A tryptophan marks one edge of the binding site on the target, a PqqD family protein from Nocardiopsis. The rest of the site spans an exposed strand and the neighboring helices and loops. All structures and binding effects described here come from computation, and none has been measured in the laboratory.

Target sequence: MSGSDPQLRRHHAVYTAADRDGAVLLHSTQNRLYGLNPSAAVLWERLSGGEDPDSVVSALSGLWGVNEERLRADVRGLTDTLVRLGLAVPEGGSR

Starting 63-residue minibinder: MKVEKLKKEFKKKFGKPVEIEIISPKKEYLLIMDIEDFSEEKIKEAAEFLKKFIKEVNKELFN

Computed backbone of the complex, before any changes:
């Protein structure tokens, strides 16, 4: 049980449609639409699917040519935003 | 400039603003809009417009 970044899962009321240009998320109980640009959409798909954040950073920093520390900050920021907006919920955390 | 034009066009067409939240400068962002009281058809139209919006913002950031 790590005390670091939790894994996430997509909130059950969120429906997604994604393509090469990004993703559109419909939060059916909030009555909101969200648009994610392509890089945010890729992060969203991996993180909301429960992937370990450190693994996501390692895989994508090489693919995108982005500094690992910068990408780690991006992942943390997106995670905080997704939870704050109710698009994702923390999973497997302690009580 | 094109992003501000699209925000105005969106507001005019749907009667609601689109908000932009920057996660990482020049890398990740998301768009937010309230669709309360939209019909399913209007929601579909708004989603299509958001995809257009994303395309234009990405052109400004990467080209």

The binder's second strand pairs with the target, and binder residues 29, 31, 33 and 35 form backbone hydrogen bonds with target N37, G35, L33 and N31, respectively. Its first strand and second helix add contacts on either side. Each candidate carries binder mutations made on the parent, the best design so far, which changes only where stated.

## Candidate 1

P25Q/K27T/D34V/K55A scores below the parent. The binder shifts, with T27 on its second strand settling against target V66, R70, L71 and D74, and V34 reaching target Y34. However, A55 cannot keep the lysine's salt bridge to target D21, and position 25 loses its backbone hydrogen bond to target R70. These losses may outweigh the new packing.

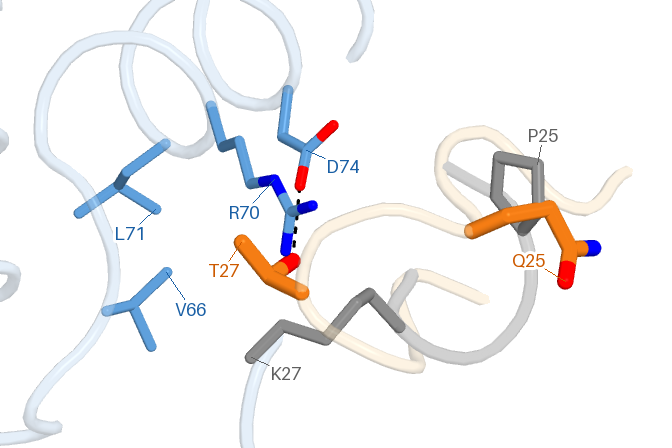
K27T and P25Q near target V66, R70, L71 and D74, with the parent overlaid on the new pose (old side chains gray, new ones orange, target residues blue). Dashes in these pictures mark polar contacts in a single prediction; the text counts only contacts that most of the models share.

## Candidate 2

The predicted effect of S24T/L31V/I32V/L50D is negative. V31 preserves strand pairing, but the shorter V32 no longer reaches target L85, and T24 lacks the serine's hydrogen bonds to target R70 and D74. In the second helix, D50 replaces a leucine that rests on target L33, probably bringing charge into poorly suited surroundings.

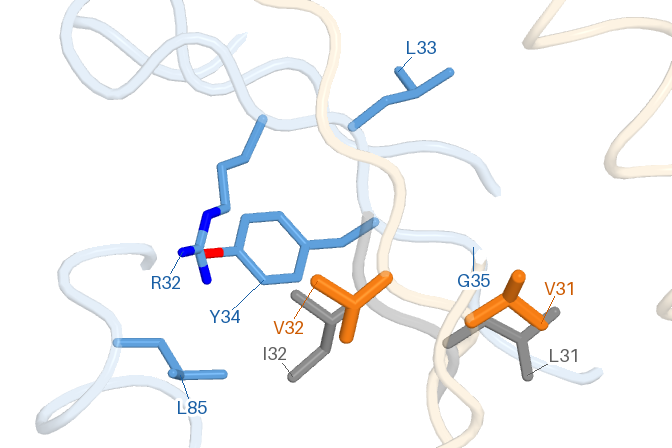
I32V and L31V alongside target R32 through G35 and L85.

## Candidate 3

I23K/Y29L/M33I/L50Y is computed to be strongly unfavorable. No reliable binding arrangement emerges, so the new contacts are unknown. In the parent, I23 lies against target G77 and L78, and L50 against target L33; a charged lysine and a bulky tyrosine may fit these nonpolar surfaces badly.

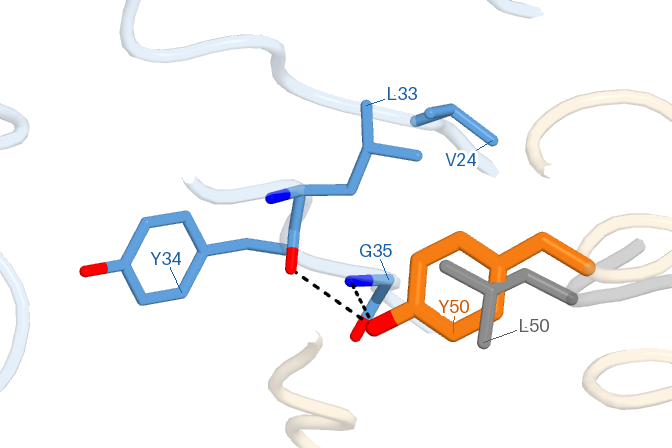
L50Y with target V24, L33, Y34 and G35.

## Candidate 4

With I23Q/L30Q/E36S, predicted affinity falls sharply. Q23 retains contact with target L78 but not G77, and Q30 only grazes target L36 and L85, against which the leucine sits firmly. Loop position 36 is peripheral before and after, so the likelier cause is placing two polar amides on a hydrophobic patch.

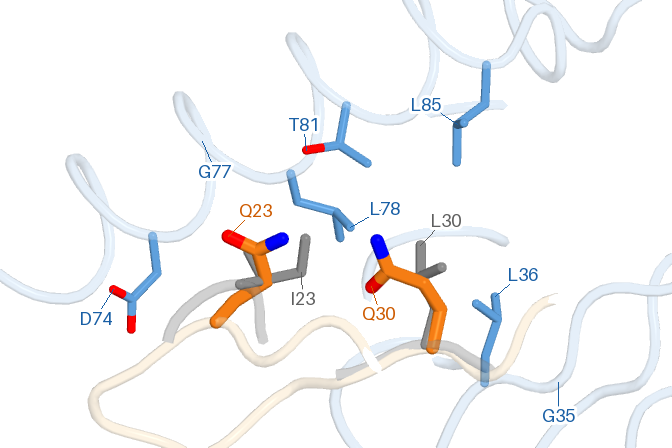
I23Q and L30Q facing target L36, G77, L78 and L85.

## Candidate 5

E21W/D34R/A46R scores far below the parent, and the binder cannot be placed with confidence. Tryptophan cannot reproduce the salt bridge from binder E21 to target R84. Positions 34 and 46 lie near target R32 and L33 in the parent, where added arginines could cause repulsion or crowding.

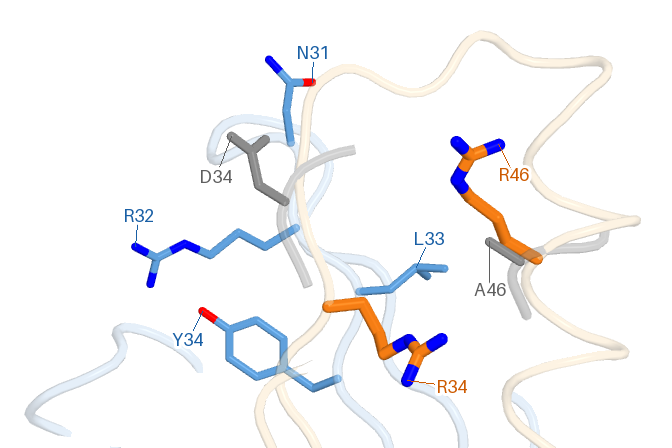
D34R and A46R, overlaid on the parent's pose, near target N31 through Y34.

## Candidate 6

A47L/L50Q/I54T is predicted to be very harmful. All three second-helix residues still find partners: L47 meets target A23 and V24, Q50 hydrogen-bonds to the target L36 backbone, and T54 touches target N37 and P38. Yet position 50 leaves target L33, and binder I35 loses its backbone bond to target N31. A more polar helix face may seat less well despite its new contacts.

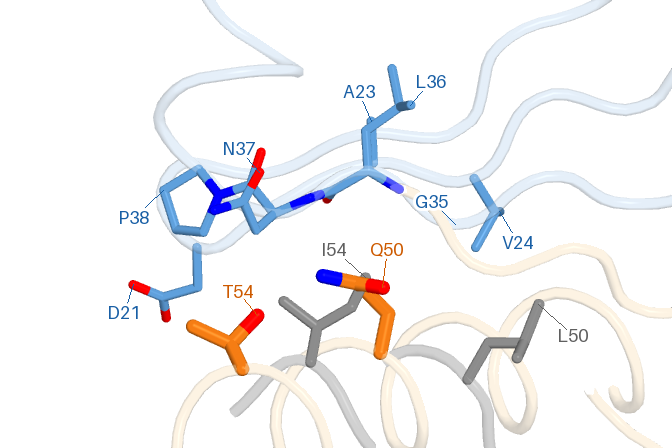
I54T and L50Q beside target G35 through P38.

## Candidate 7

For L31Y/M33S/K55Q/N58L, the predicted effect is strongly negative, and the bound position is uncertain. The mutations alter two strand-pairing residues, remove the charge that complements target D21, and replace the asparagine beside target P38. Their separate contributions cannot be resolved.

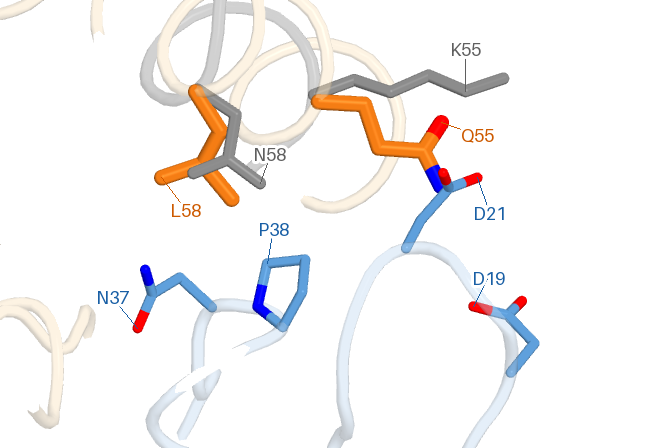
N58L and K55Q, overlaid on the parent's pose, near target D19, D21, N37 and P38.

## Candidate 8

Predicted affinity falls steeply with I23Y/L30T/A47D. No dependable model of the complex results. The parent suggests several possible causes: tyrosine may crowd target G77 and L78, threonine may cover target L36 and L85 poorly, and aspartate brings charge close to nonpolar target V24 and L33.

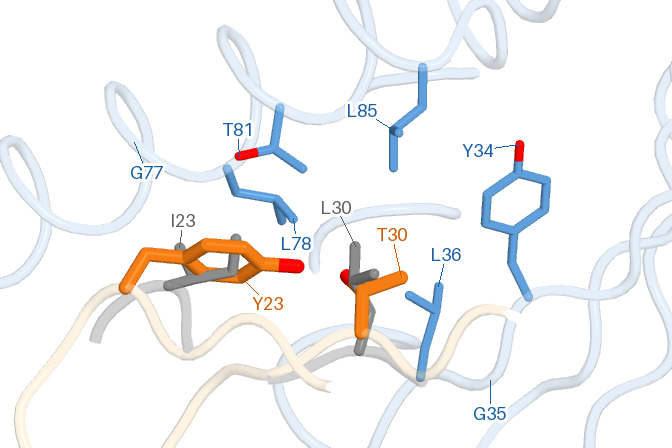
I23Y and L30T with target L36, G77, L78 and L85.

## Candidate 9

Y29F/E36D/A46L is predicted to be harmless, scoring about level with the parent, and is not retained. F29 keeps the tyrosine's contacts with target N37, suggesting that the hydroxyl is dispensable. D36 gains a hydrogen bond to target N31 and L46 reaches target L33, perhaps offset by binder S24 releasing target R70 and D74.

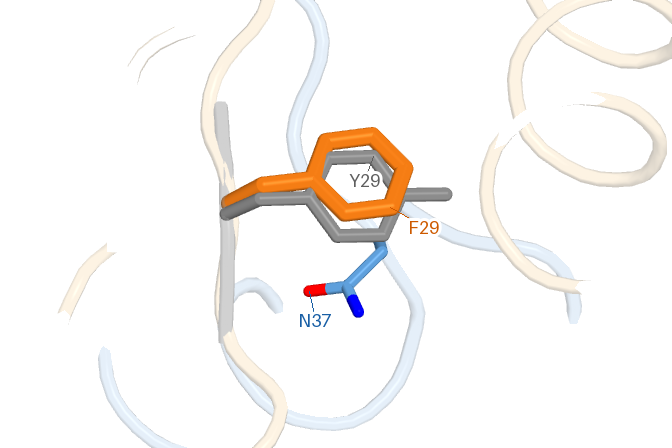
Y29F next to target N37.

## Candidate 10

K27H/Y29F/I35V scores above the parent and replaces it. H27 maintains the backbone hydrogen bonds to target N37 and S39 and now leans on target R70, although binder S24 and P25 lose their bonds to that arginine. F29 and loop residue V35 preserve existing contacts, while binder I43 reaches target L33 and binder N58 bonds to target N37. Since Y29F also appears in the neutral candidate 9, the other mutations may matter more, but neither is isolated.

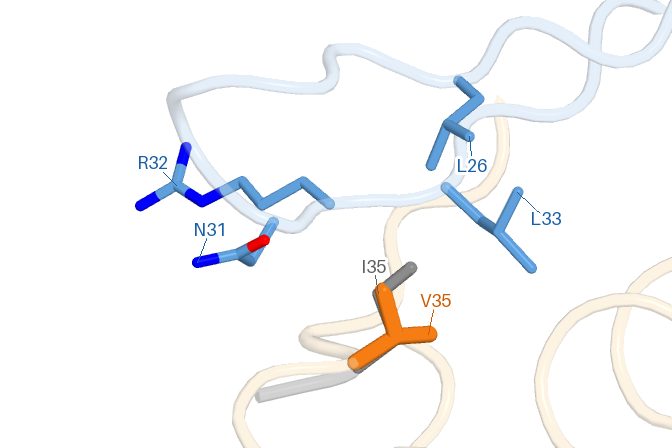
I35V among target L26, N31, R32 and L33.

## Candidate 11

P25E/F53L/E56Q/N58E is computed to be favorable and becomes the parent. Of these positions, only 58, late in the second helix, steadily touches the target. The longer glutamate keeps the hydrogen bond to target N37 and adds packing against target N37 and P38, while binder A47 closes on target V24. This may explain the gain, though the other mutations could act indirectly.

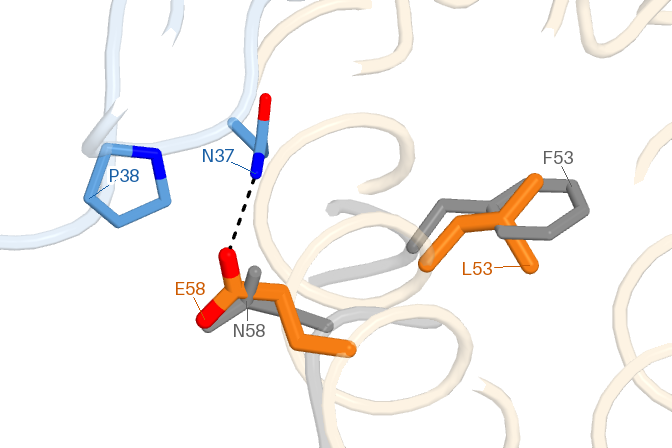
N58E and F53L, shown with target N37 and P38.

## Candidate 12

H27A/E28T/L50T/K55R is predicted to be harmful. Every mutated position loses contact: A27 gives up target R70, and T28 still bonds to target S39 but falls short of target L43 and D74. T50 only brushes target L33, and R55, although still positive, does not sustain the salt bridge to target D21.

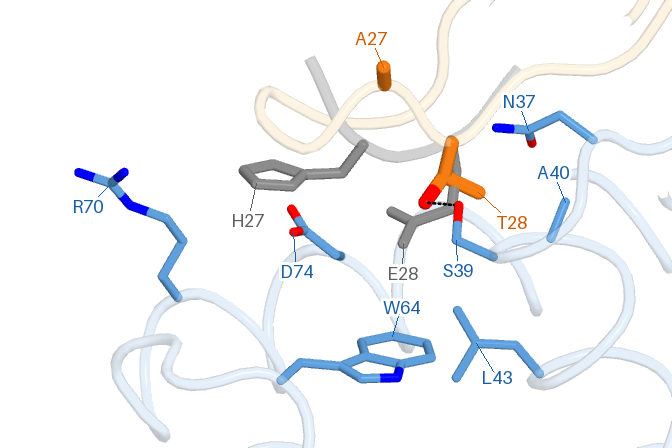
E28T and H27A near target S39, A40, L43, R70 and D74.

## Candidate 13

The predicted effect of E21P/E28G/E58V is large and negative. G28 has no side chain to fill the space by target A40 and L43, and V58 loses the hydrogen bond to target N37. P21 removes the salt bridge to target R84 and may also distort the binder's first strand.

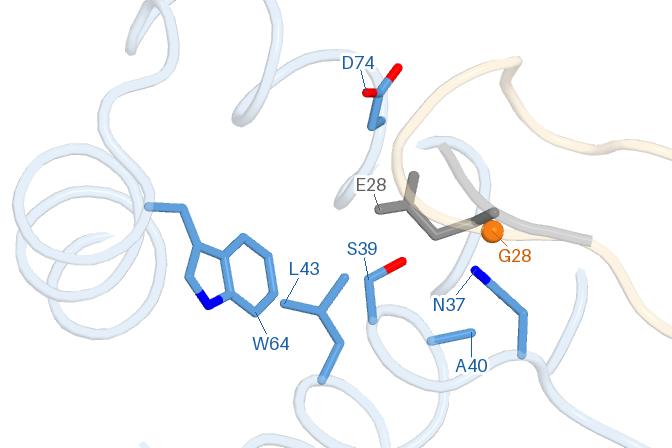
E28G opposite target S39, A40, L43 and D74.

## Candidate 14

H27Y/M33W/A47F/I54A scores far below the parent. The three new aromatic residues largely keep their predecessors' partners, and Y27 adds target V66. However, A54 loses target G35 and N37, while binder L50 and K51 separate from target L33 and V24. Enlarging one helix position while shrinking another may unseat the helix.

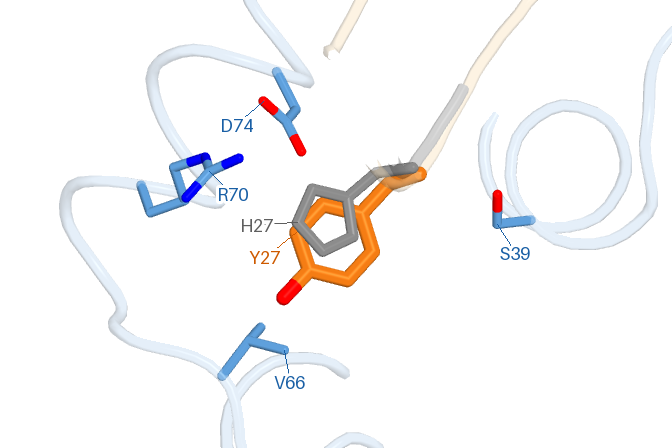
H27Y beside target S39, V66, R70 and D74.

## Candidate 15

S24A/V35L/E58F/F62V is computed to be highly unfavorable. L35 keeps the valine's contacts with target N31, R32 and L33, and position 62 is marginal to begin with. More plausible causes are the hydrogen bonds lost between position 24 and target D74, and between position 58 and target N37. F58 finds no stable contact in exchange.

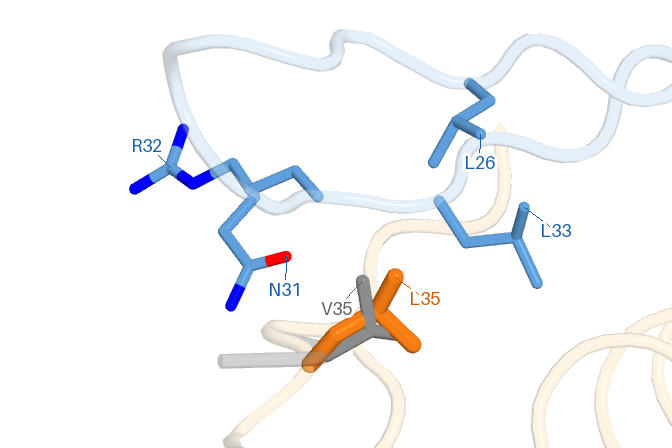
V35L against target L26, N31, R32 and L33.

## Candidate 16

Predicted affinity is essentially unchanged by E21S/D34S/V35Y, so the parent stays. S21 gives up the salt bridge to target R84, whereas S34 hydrogen-bonds to target R32 and Y35 extends to target L26 with its backbone pairing intact. Either the salt bridge contributes little or the new contacts compensate.

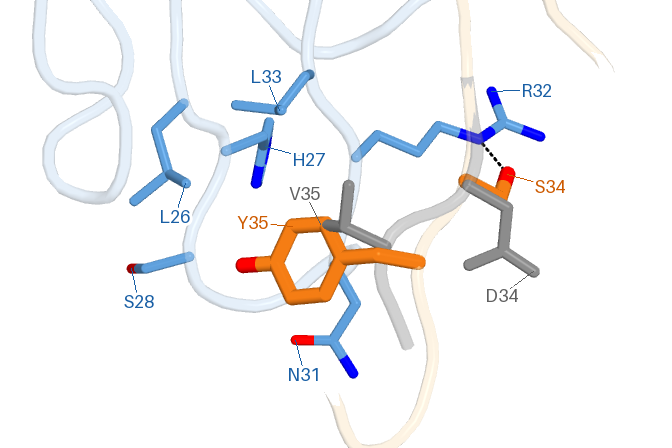
V35Y and D34S with target L26, N31, R32 and L33.

## Candidate 17

With K5E/E28L/K42E, predicted affinity rises, and this candidate becomes the parent. L28 lies against target S39, A40, L43 and D74, as the glutamate does. It sacrifices a hydrogen bond to target S39 but removes a negative charge beside target D74 and offers nonpolar surface to a partly hydrophobic pocket. This probably drives the gain, although helix positions 5 and 42, which make no steady target contact, could contribute through overall charge.

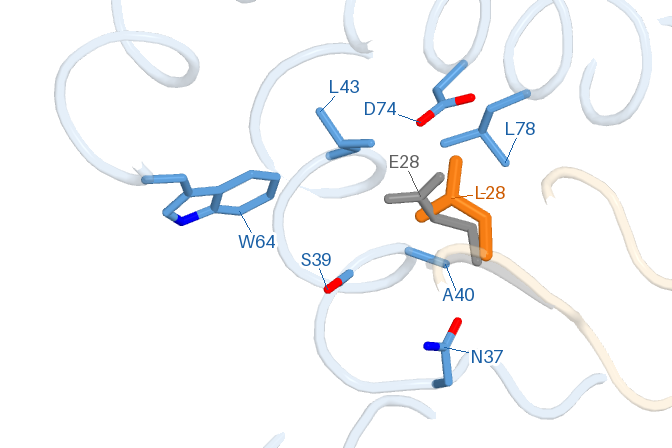
E28L among target S39, A40, L43, W64 and D74.

## Candidate 18

F29M/L31Y/A47Q/I54V is predicted to be severely harmful. M29 and Y31 preserve strand pairing, and Q47 touches target L33 as well as V24. The smaller V54 loses target G35, and binder L30 parts from target L85. These modest contact changes do not fully explain so large a drop.

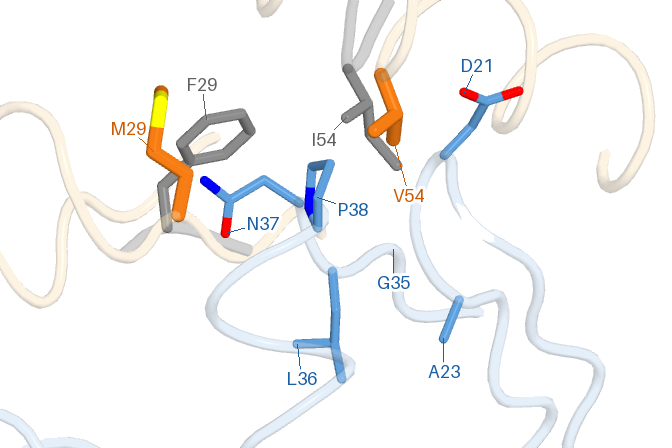
F29M and I54V near target G35 through P38.

## Candidate 19

S24F/M33N/E58Y scores far below the parent. F24 still touches target D74 but cannot replace the serine's hydrogen bond. N33 bonds to target R32 while losing both backbone pairing and packing with target L33, and Y58 only skims target N37. The interface therefore appears to loosen in three separate places.

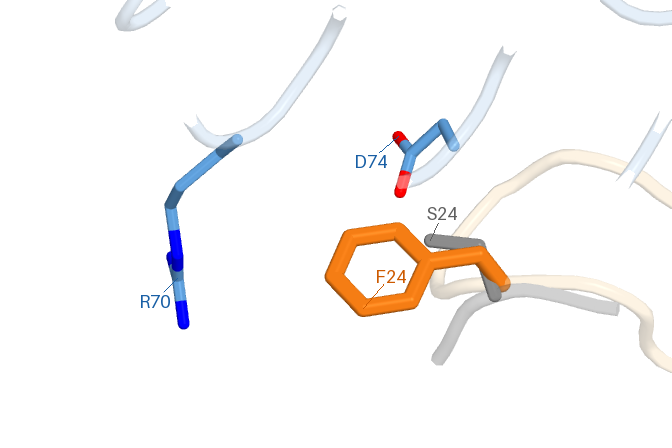
S24F beside target R70 and D74.

## Final design and target preferences

Candidate 17 is the best design overall and scores far above the starting binder in the predictions. It carries K5E/P25E/K27H/E28L/Y29F/I35V/K42E/F53L/E56Q/N58E, accumulated from candidates 10, 11 and 17.

Final sequence: MKVEELKKEFKKKFGKPVEIEIISEKHLFLLIMDVEDFSEEEIKEAAEFLKKLIKQVEKELFN

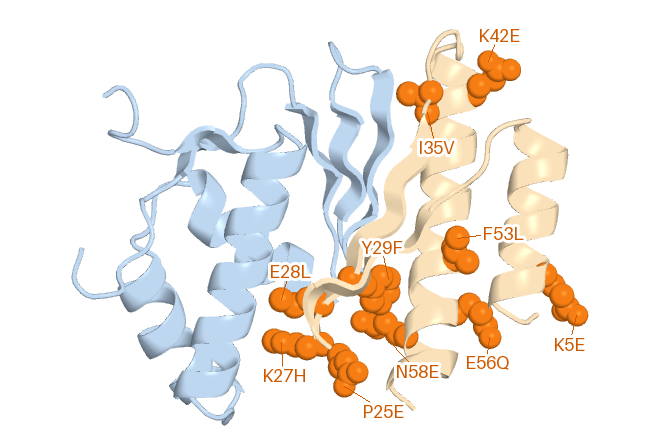
The final complex, with the target pale blue, the binder pale orange and side chains that differ from the start as orange spheres.

Because every candidate combines mutations, preferences at single positions are inferences. The predictions favor an intact backbone pairing from binder positions 29, 31, 33 and 35 to the target strand. Tyrosine or phenylalanine suits 29, leucine 31 and methionine 33, while 35 accepts isoleucine, valine or tyrosine.

Hydrophobic side chains are favored on both flanks. Binder I23, L30 and I32 cover target L78, L36, L85 and Y34, while a small A47 with L50 and I54 seats the helix over target V24, L33 and G35. Leucine is preferred at 28, between target L43 and D74, with binder H27 alongside on target W64. Polar residues suit the rim: binder S24 by target D74, K51 and K55 by target D19 and D21, and E58 by target N37.

The predictions argue against polar replacements at binder positions 23, 30 and 50, larger residues at 47, smaller ones at 54, a short or acidic side chain at 28, and hydrophobic or aromatic residues at 58.